# Reshaping a nanobody against a Glycomyces protein

Our target is the methylated-DNA-[protein]-cysteine S-methyltransferase DNA binding domain-containing protein from Glycomyces.

Here is the target: MTTEREWELVRRVVEALPEGTWTSYGDLAELIGTGPRQVGAYMRDGSVEQAYRVLTAGGTVSEGFRWADGRTGKDVPDLLREDGVTVSSKGRADRSQRMSVYDLKLLAAELDDPDGTEPDDTDDWTYTEIS

And here is our starting nanobody: EVQLVESGGGVVQPGGSLRLSCAASGFTFSDYNMYWYRQAAGIERELIAAIKTSGRTEYVDSVKGRFTISRDNSENTMYLQMNSLRAEDTGLYYCATIVIDSGGRRHLYWGQGTLVTVSS

Backbone model:
């Protein structure tokens, strides 16, 4: 059962994807210990900024992708190119630019404590284990 | 341009110690948080320690009390002191960082890894 905190982590990670990168439904699913179908449902129902940078394992726009206004993702390859992602004539994003689960875990750690400032005396960093 | 180079890995007996180094170049080291990861054979890379620009440190439970992360900003180097080593600590150890460029864009960097083998 996926918690609200885990979905918030997914949202934050997608919105903070580094320049020239993309990720997959499967990588996000692995990050929080769920399935890619559940991530796909979340992406359709949430107003996640930069959701167009979440692609299929093959680096293509999901058939189920919709903008908030209901439009299909025909424009996504051009938007990815504007973000510095190399996209082939067949609409495949370059695999070398994919954020794997390893990369997503690093980004998640940055987002939990981005500047190292603590408001009190606790030193309890907790990383959610994903198996 | 940005480079991270780990060193200090080796073979050690259980209960032994090693000190890993991560030499950094190509960015203003003191401005960025630094991380250690490890990867055992057949297992995903896991984050094990972080050191923030403030000097604050964070550890996963499995290494807390045994490993100490530190940094020397004058030498652009991060360290991992590993004590009371166990067989399950065997793996490749990577340093990592996210650098923000002049346009505010994030860039992720990894080192090549240094191998630690704990065996009797």
């Amino acid at each position: 059962m996926t918690t609200e905190r885990e979905w918030e982590l997914v949202r934050r990670v997608v919105e903070a994807l580094p320049e020239g990168t993309w990720t997959s439904y499967g990588d996000l699913a692995e990050l929080i210990g769920t399935g890619p179908r559940q991530v796909g449902a979340y992406m359709r129902d949430g107003s996640v900024e930069q959701a167009y940078r979440v692609l299929t394992a093959g680096g293509t726009v999901s058939e189920g992708f919709r903008w908030a206004d209901g439009r299909t993702g025909k424009d996504v390859p051009d938007l990815l190119r504007e973000d510095g992602v190399t996209v082939s004539s067949k609409g495949r994003a370059d695999r070398s630019q994919r954020m794997s689960v390893y990369d997503l875990k690093l980004l998640a750690a940055e987002l939990d404590d981005p500047d190292g400032t603590e408001p009190d005396d606790t030193d309890d960093w907790t990383y959610t284990e994903i198996s | 341009e940005v480079q991270l180079v780990e060193s200090g890995g080796g073979v050690v007996q259980p209960g032994g110690s090693l000190r890993l180094s991560c030499a950094a170049s190509g960015f203003t080291f003191s401005d960025y948080n630094m991380y250690w990861y490890r990867q055992a054979a057949g297992i995903e890379r896991e984050l094990i320690a972080a050191i923030k620009t403030s000097g604050r440190t964070e550890y996963v439970d499995s290494v807390k009390g045994r490993f100490t992360i530190s940094r020397d900003n004058s030498e652009n180097t991060m360290y991992l002191q590993m004590n009371s080593l166990r067989a399950e600590d065997t793996g490749l150890y990577y340093c990592a960082t996210i650098v923000i460029d002049s346009g505010g864009r994030r860039h992720l960097y990894w080192g090549q890894g240094t191998l630690v083998t704990v065996s009797s």

Every structure we discuss is a model, and every effect on binding is computed, not measured.

## 1. His107Phe

Let's begin in the binder's CDR3, where His107 rests against target Glu19. Predicted binding after His107Phe is better than that of the running best, our starting design.

Phenylalanine keeps that contact, and binder Arg106 now reaches target Ala16. The less polar ring may sit more comfortably along the glutamate's carbon stem. We carry Phe107 forward.

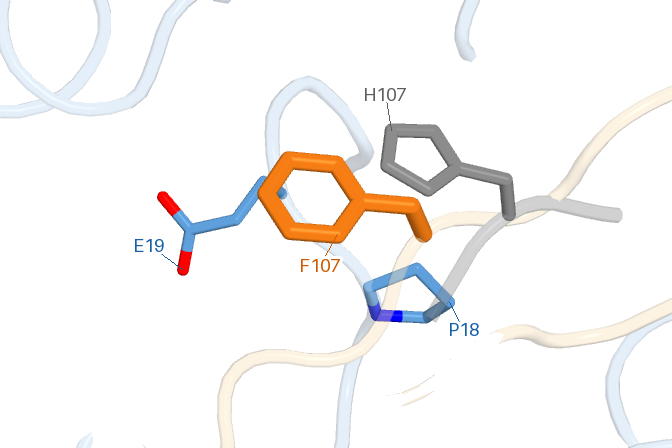
His107Phe beside target Pro18 and Glu19, with the old side chain gray, the new one orange and the target blue. Only one of the repeated predictions is pictured each time, with dashes for its possible hydrogen bonds; some don't hold up in repeat predictions, and the text doesn't count them.

## 2. Asn33Val and Lys52Tyr

In CDR1, Asn33 hydrogen-bonds to target Glu110 and the Pro114 backbone. In CDR2, Lys52 bonds to the target's Asp113 backbone and touches Gly116. We alter the binder by Asn33Val and Lys52Tyr, and its predicted grip loosens greatly.

Valine still touches Glu110, and tyrosine meets target Asp115 and Gly116, but those hydrogen bonds are gone. The binder shifts, and its Tyr35, Tyr37 and Ile98 lose contacts. The polar pair probably helps hold it in place.

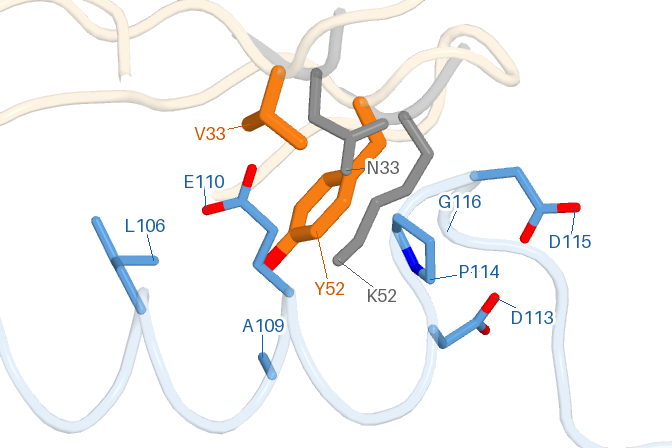
Asn33Val and Lys52Tyr near target Glu110 and Asp113 through Gly116.

## 3. Glu58Leu and Ser102Glu

Glu58, in CDR2, lies against target Trp125 and Tyr127, near the like charge of Asp113. Ser102, in CDR3, has no regular partner. The Glu58Leu and Ser102Glu form is predicted to perform worse than the running best.

Neither new residue keeps hold of the target. Binder Lys52 gains a salt bridge to Asp113, but binder Tyr37 loses its bond to the target's Tyr102 backbone. The lost contacts may outweigh any relief from repulsion, though we cannot separate the changes.

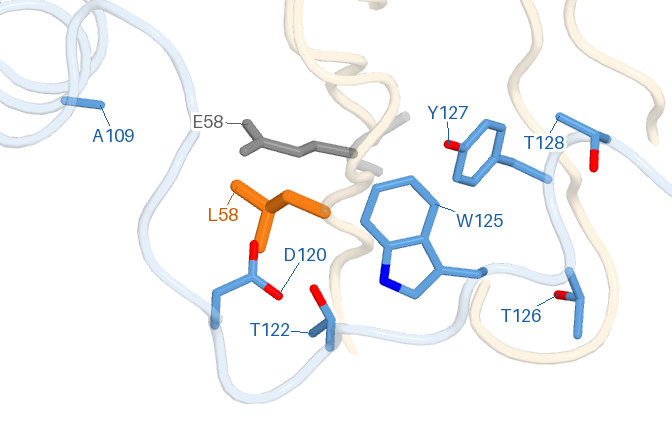
Glu58Leu near target Trp125 and Tyr127.

## 4. Thr57Gln

Now take Thr57Gln, at a CDR2 position with no lasting target contact. Here we note that predicted binding stays about where it was.

Glutamine finds no partner either, which probably explains the indifference. We keep threonine.

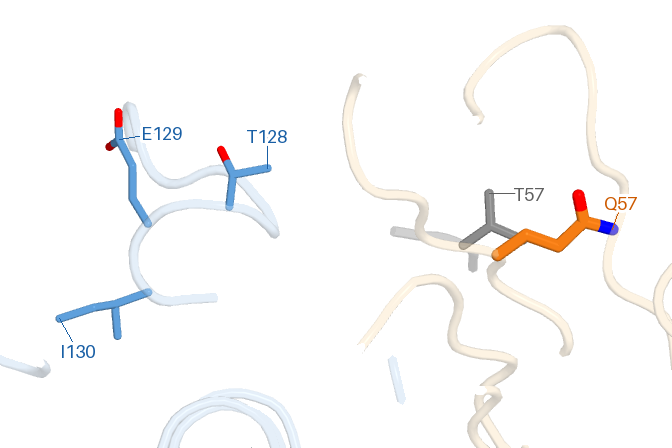
Thr57Gln near target Thr128, Glu129 and Ile130.

## 5. Asn33Leu and Lys52Asn

Recall that binder Asn33 bonds to target Glu110 and Pro114, and binder Lys52 to target Asp113. We evaluate Asn33Leu with Lys52Asn, and the pair badly hurts predicted binding.

Leucine only grazes Glu110 and Asp113, and asparagine hardly reaches Asp113. The binder moves, losing hydrogen bonds from its Tyr37 and Ser54. Leucine's side chain cannot hydrogen-bond, and asparagine may be too short to replace lysine.

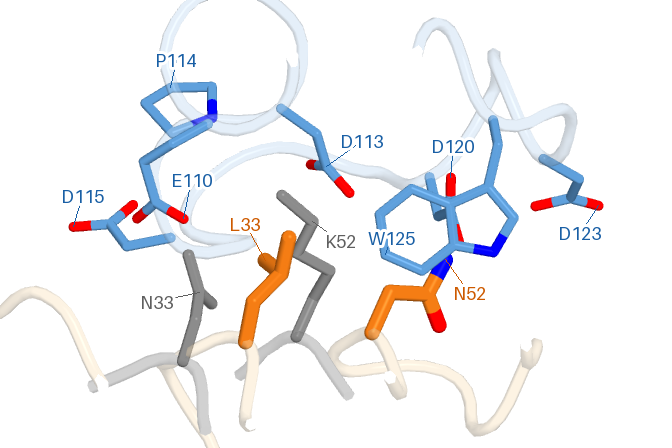
Asn33Leu and Lys52Asn near target Glu110, Asp113 and Pro114.

## 6. Lys52Tyr

What about Lys52Tyr alone, replacing the lysine that meets target Asp113 and Gly116? With this change, the binder is expected to bind less readily than the running best.

Tyrosine merely brushes target Ala109 and Asp113. The lost backbone hydrogen bond is the likely cost, despite a new salt bridge from binder Lys64 to target Asp124. Design 2 falls further, suggesting that Asn33Val adds harm there.

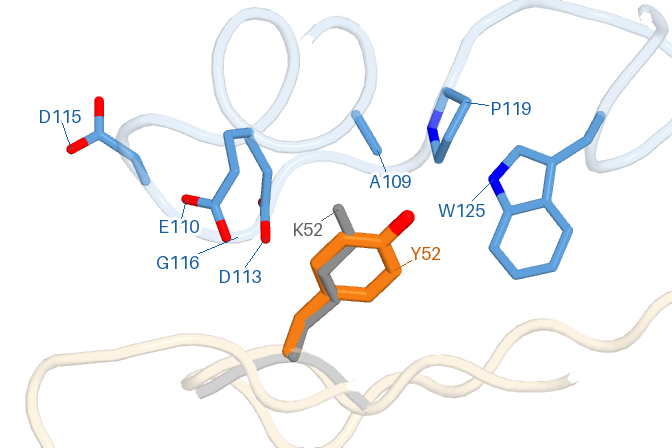
Lys52Tyr near target Ala109, Asp113 and Gly116.

## 7. Arg56Tyr and Phe107Asn

Arg56, in CDR2, forms a salt bridge with target Asp113, while binder Phe107 leans on target Glu19. Computed binding after Arg56Tyr and Phe107Asn is far worse than that of the running best.

The binder settles differently, with tyrosine against target Glu118 and asparagine lacking a stable partner. Given design 1, we might suspect the missing ring at 107, but either change could contribute.

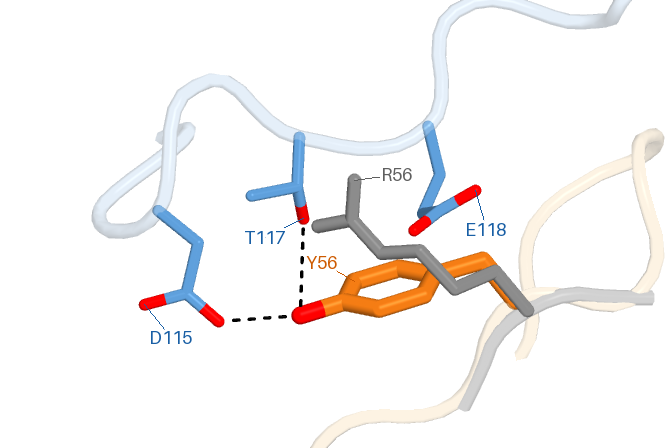
Arg56Tyr near target Asp115, Thr117 and Glu118, with the old binder overlaid on the new pose.

## 8. Arg56Ile and Ile98Leu

Binder Arg56 pairs with target Asp113, and Ile98, in CDR3, touches Leu106, Leu107 and Glu110 on a target helix. We alter the binder by Arg56Ile and Ile98Leu, and its predicted grip tightens.

Ile56 makes no lasting contact, while Leu98 meets target Pro18 and Glu110. Binder Leu108 trades Pro18 for target Asp103 and Leu106, framework Leu47 gains target Lys105, and binder Lys52 and Ser54 let go of target Gly116. Better packing along the helix may outweigh the lost salt bridge, though neither change can take the credit alone. Both join Phe107 in the running best.

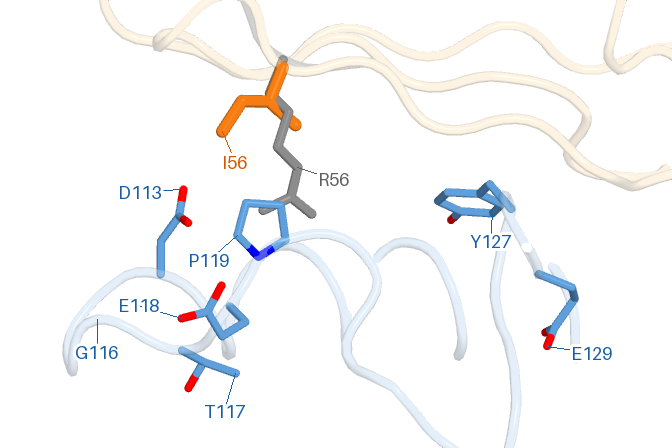
Arg56Ile near target Asp113, Gly116 and Glu118.

## 9. Ile56Val and Leu98Trp

Binder Ile56 now has no regular partner, and Leu98 touches target Pro18 and Glu110. The Ile56Val and Leu98Trp form is predicted to perform far worse than the running best.

The complex cannot be modelled reliably, so we have no contacts to read. Tryptophan may simply be too bulky for leucine's place.

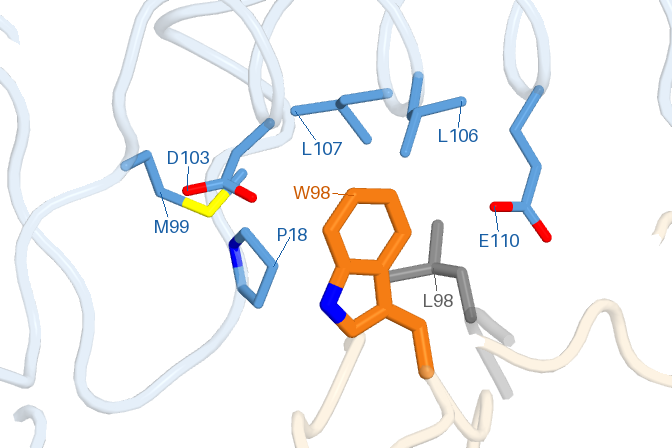
Leu98Trp near target Pro18, Leu106, Leu107 and Glu110.

## 10. Arg106Gly

Arg106, in CDR3, lies against target Ala16 and Pro18, and its backbone hydrogen-bonds to that of Glu19. For Arg106Gly, we note that predicted binding goes down sharply.

No trustworthy arrangement emerges. Glycine removes the side chain and frees the backbone, so it plausibly costs both packing and loop shape.

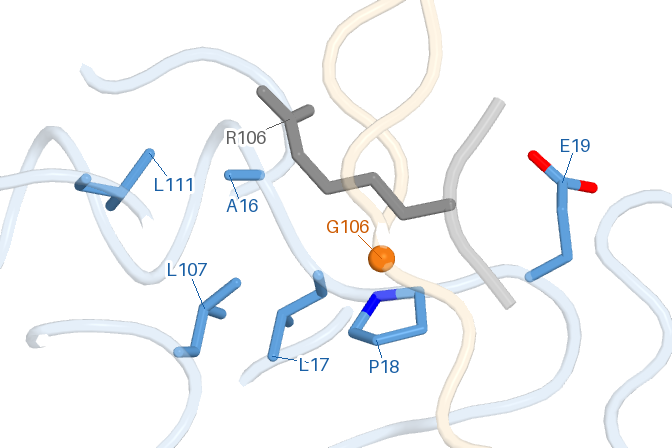
Arg106Gly near target Ala16, Pro18 and Glu19, with the variant overlaid on the earlier design's pose.

## 11. Glu58Leu and Phe107Val

Binder Glu58 touches target Tyr127, and binder Phe107 touches target Glu19. We evaluate Glu58Leu with Phe107Val, which together hurt predicted binding severely.

Leucine meets target Trp125 instead, valine loses Glu19, and binder Leu98 slips off target Pro18. Again a smaller residue at 107 fails to hold its contact, which hints that the ring matters, although the second change clouds that reading.

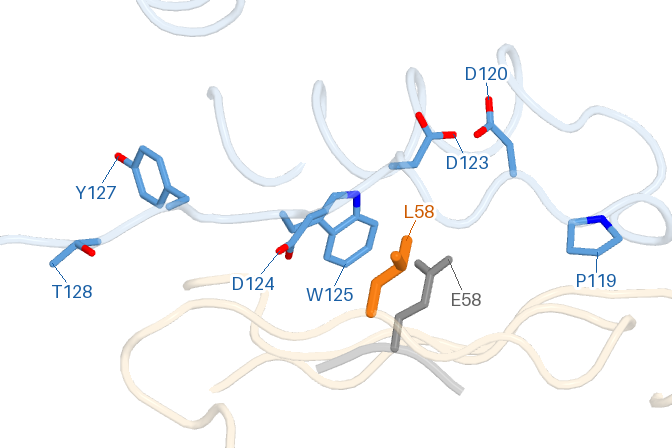
Glu58Leu near target Trp125, Tyr127 and Thr128.

## 12. Arg105Tyr

Arg105, in CDR3, also rests on target Glu19. Carrying Arg105Tyr, the binder is expected to bind much less readily than the running best.

Yet tyrosine still touches Glu19, and binder Glu44 even gains a salt bridge to target Arg95. The contacts do not explain this drop.

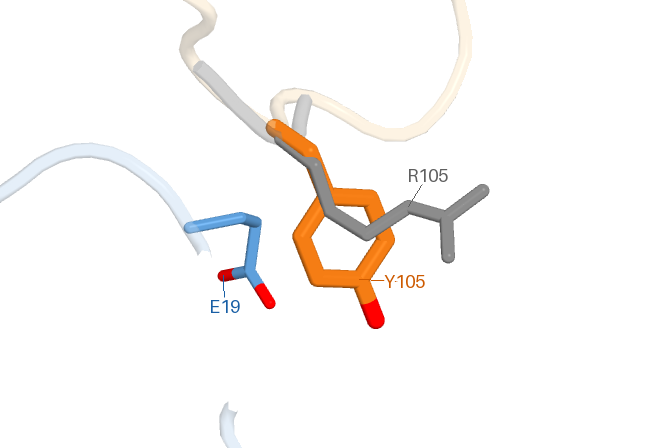
Arg105Tyr beside target Glu19.

## 13. Leu108Val

Leu108, in CDR3, nestles among target Met99, Asp103 and Leu106. Modelled binding after Leu108Val is far worse than that of the running best.

The binder's placement becomes too uncertain to interpret. Valine is also hydrophobic, but it is shorter and branches nearer the backbone, so this site probably needs leucine's reach and shape.

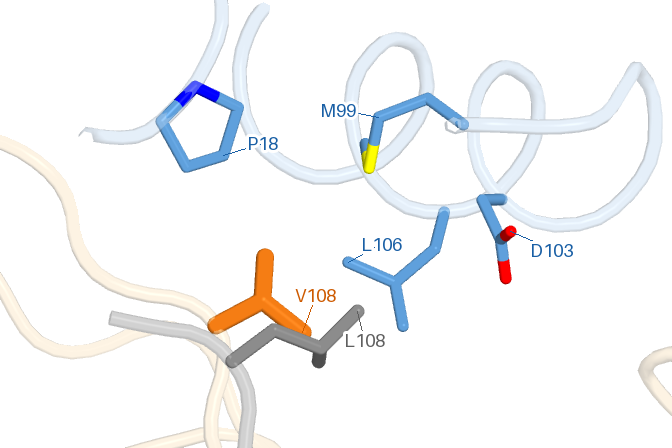
Leu108Val near target Pro18, Met99, Asp103 and Leu106.

## 14. Arg106Ile

We return to binder Arg106, which meets target Ala16, Pro18 and the Glu19 backbone. We alter it by Arg106Ile, and the predicted grip loosens.

Isoleucine keeps all those interactions, and binder Lys52, Leu98 and Leu108 gain others, so the contacts don't account for the loss. Arginine's length or charge may help on this acidic target. The penalty is milder than with glycine, consistent with some value in the retained packing.

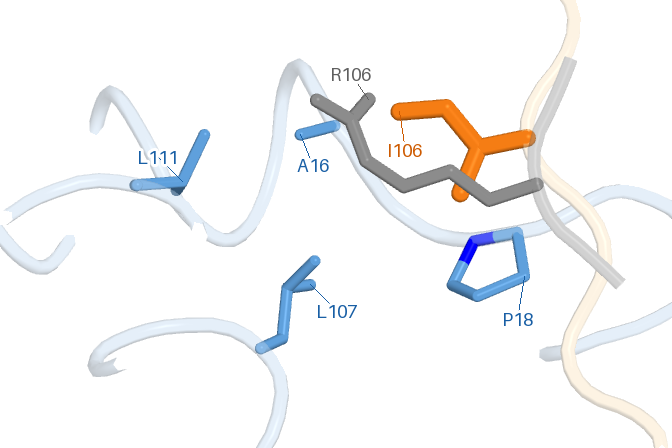
Arg106Ile near target Ala16, Pro18, Leu107 and Leu111.

## 15. Ala50Met and Leu98Tyr

Ala50, in CDR2, makes no consistent contact, while binder Leu98 meets target Pro18 and Glu110. The Ala50Met and Leu98Tyr form is predicted to perform far worse than the running best.

We get no dependable model of the complex. As with tryptophan, a large ring at 98 may crowd the helix, but neither aromatic is tested alone.

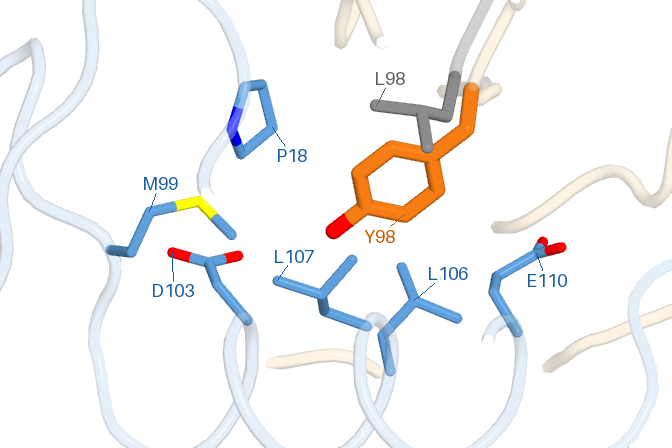
Leu98Tyr near target Pro18, Leu106, Leu107 and Glu110.

## 16. Glu58Tyr and Arg105Leu

Binder Glu58 sits against target Tyr127, and binder Arg105 against target Glu19. For Glu58Tyr with Arg105Leu, we note that predicted binding roughly stays put.

Tyrosine meets target Trp125, and leucine keeps Glu19. Position 105 may therefore not need a positive charge, and design 12 might reflect shape instead. Alternatively, the two changes here may offset each other. The running best stands.

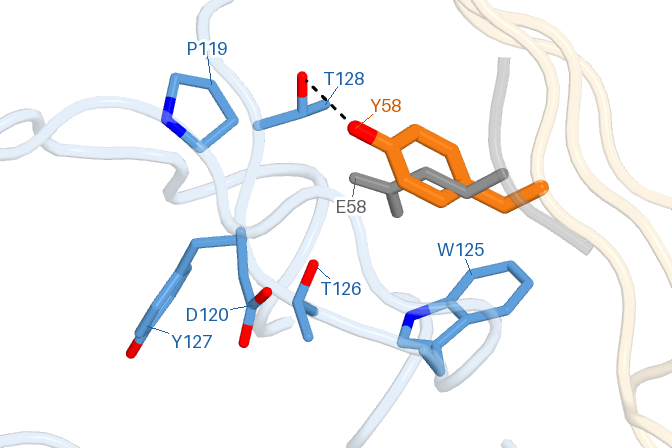
Glu58Tyr near target Trp125 and Tyr127.

## What this target wants

Our best design combines Arg56Ile, Ile98Leu and His107Phe. It is predicted to bind far better than the start, with moderate confidence in its modelled interface.

Here is its sequence: EVQLVESGGGVVQPGGSLRLSCAASGFTFSDYNMYWYRQAAGIERELIAAIKTSGITEYVDSVKGRFTISRDNSENTMYLQMNSLRAEDTGLYYCATLVIDSGGRRFLYWGQGTLVTVSS

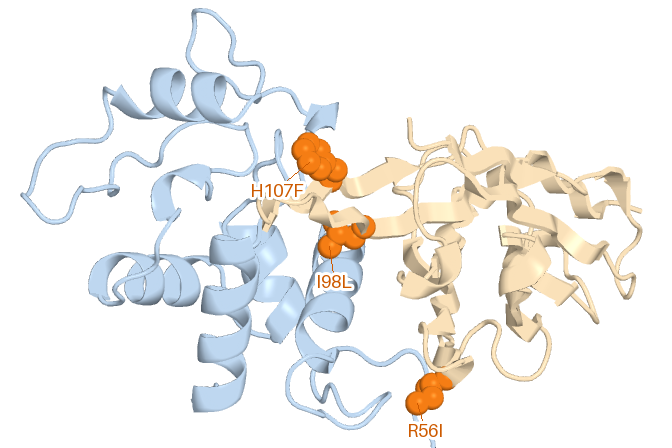
The whole final complex, target pale blue and binder pale orange, with the side chains changed by Arg56Ile, Ile98Leu and His107Phe as orange spheres.

So what do the predictions favor? In CDR3, they favor phenylalanine at 107 against target Glu19, and arginine at 106 across target Ala16 and Pro18, its backbone bonded to Glu19. They favor leucine at 108 against target Met99, Asp103 and Leu106, and a medium aliphatic side chain at 98 beside target Pro18 and Glu110. Arginine suits binder position 105, where leucine may also be tolerated.

Elsewhere, they favor keeping binder Asn33, which joins Tyr35 in hydrogen-bonding to target Glu110, and keeping binder Lys52. The salt bridge from binder position 56 appears dispensable, at least alongside Leu98. The framework, never varied here, also carries part of the modelled interface: its Tyr37 and Arg45 engage target Asp103, and its Leu47 lies along the helix.

What the predictions discourage in the binder is shrinking 106 or 108 and placing tyrosine at 52 or 105. With less certainty, because the changes come in pairs, they also argue against hydrophobic residues at 33, leucine at 58, large aromatics at 98 and giving up the ring at 107.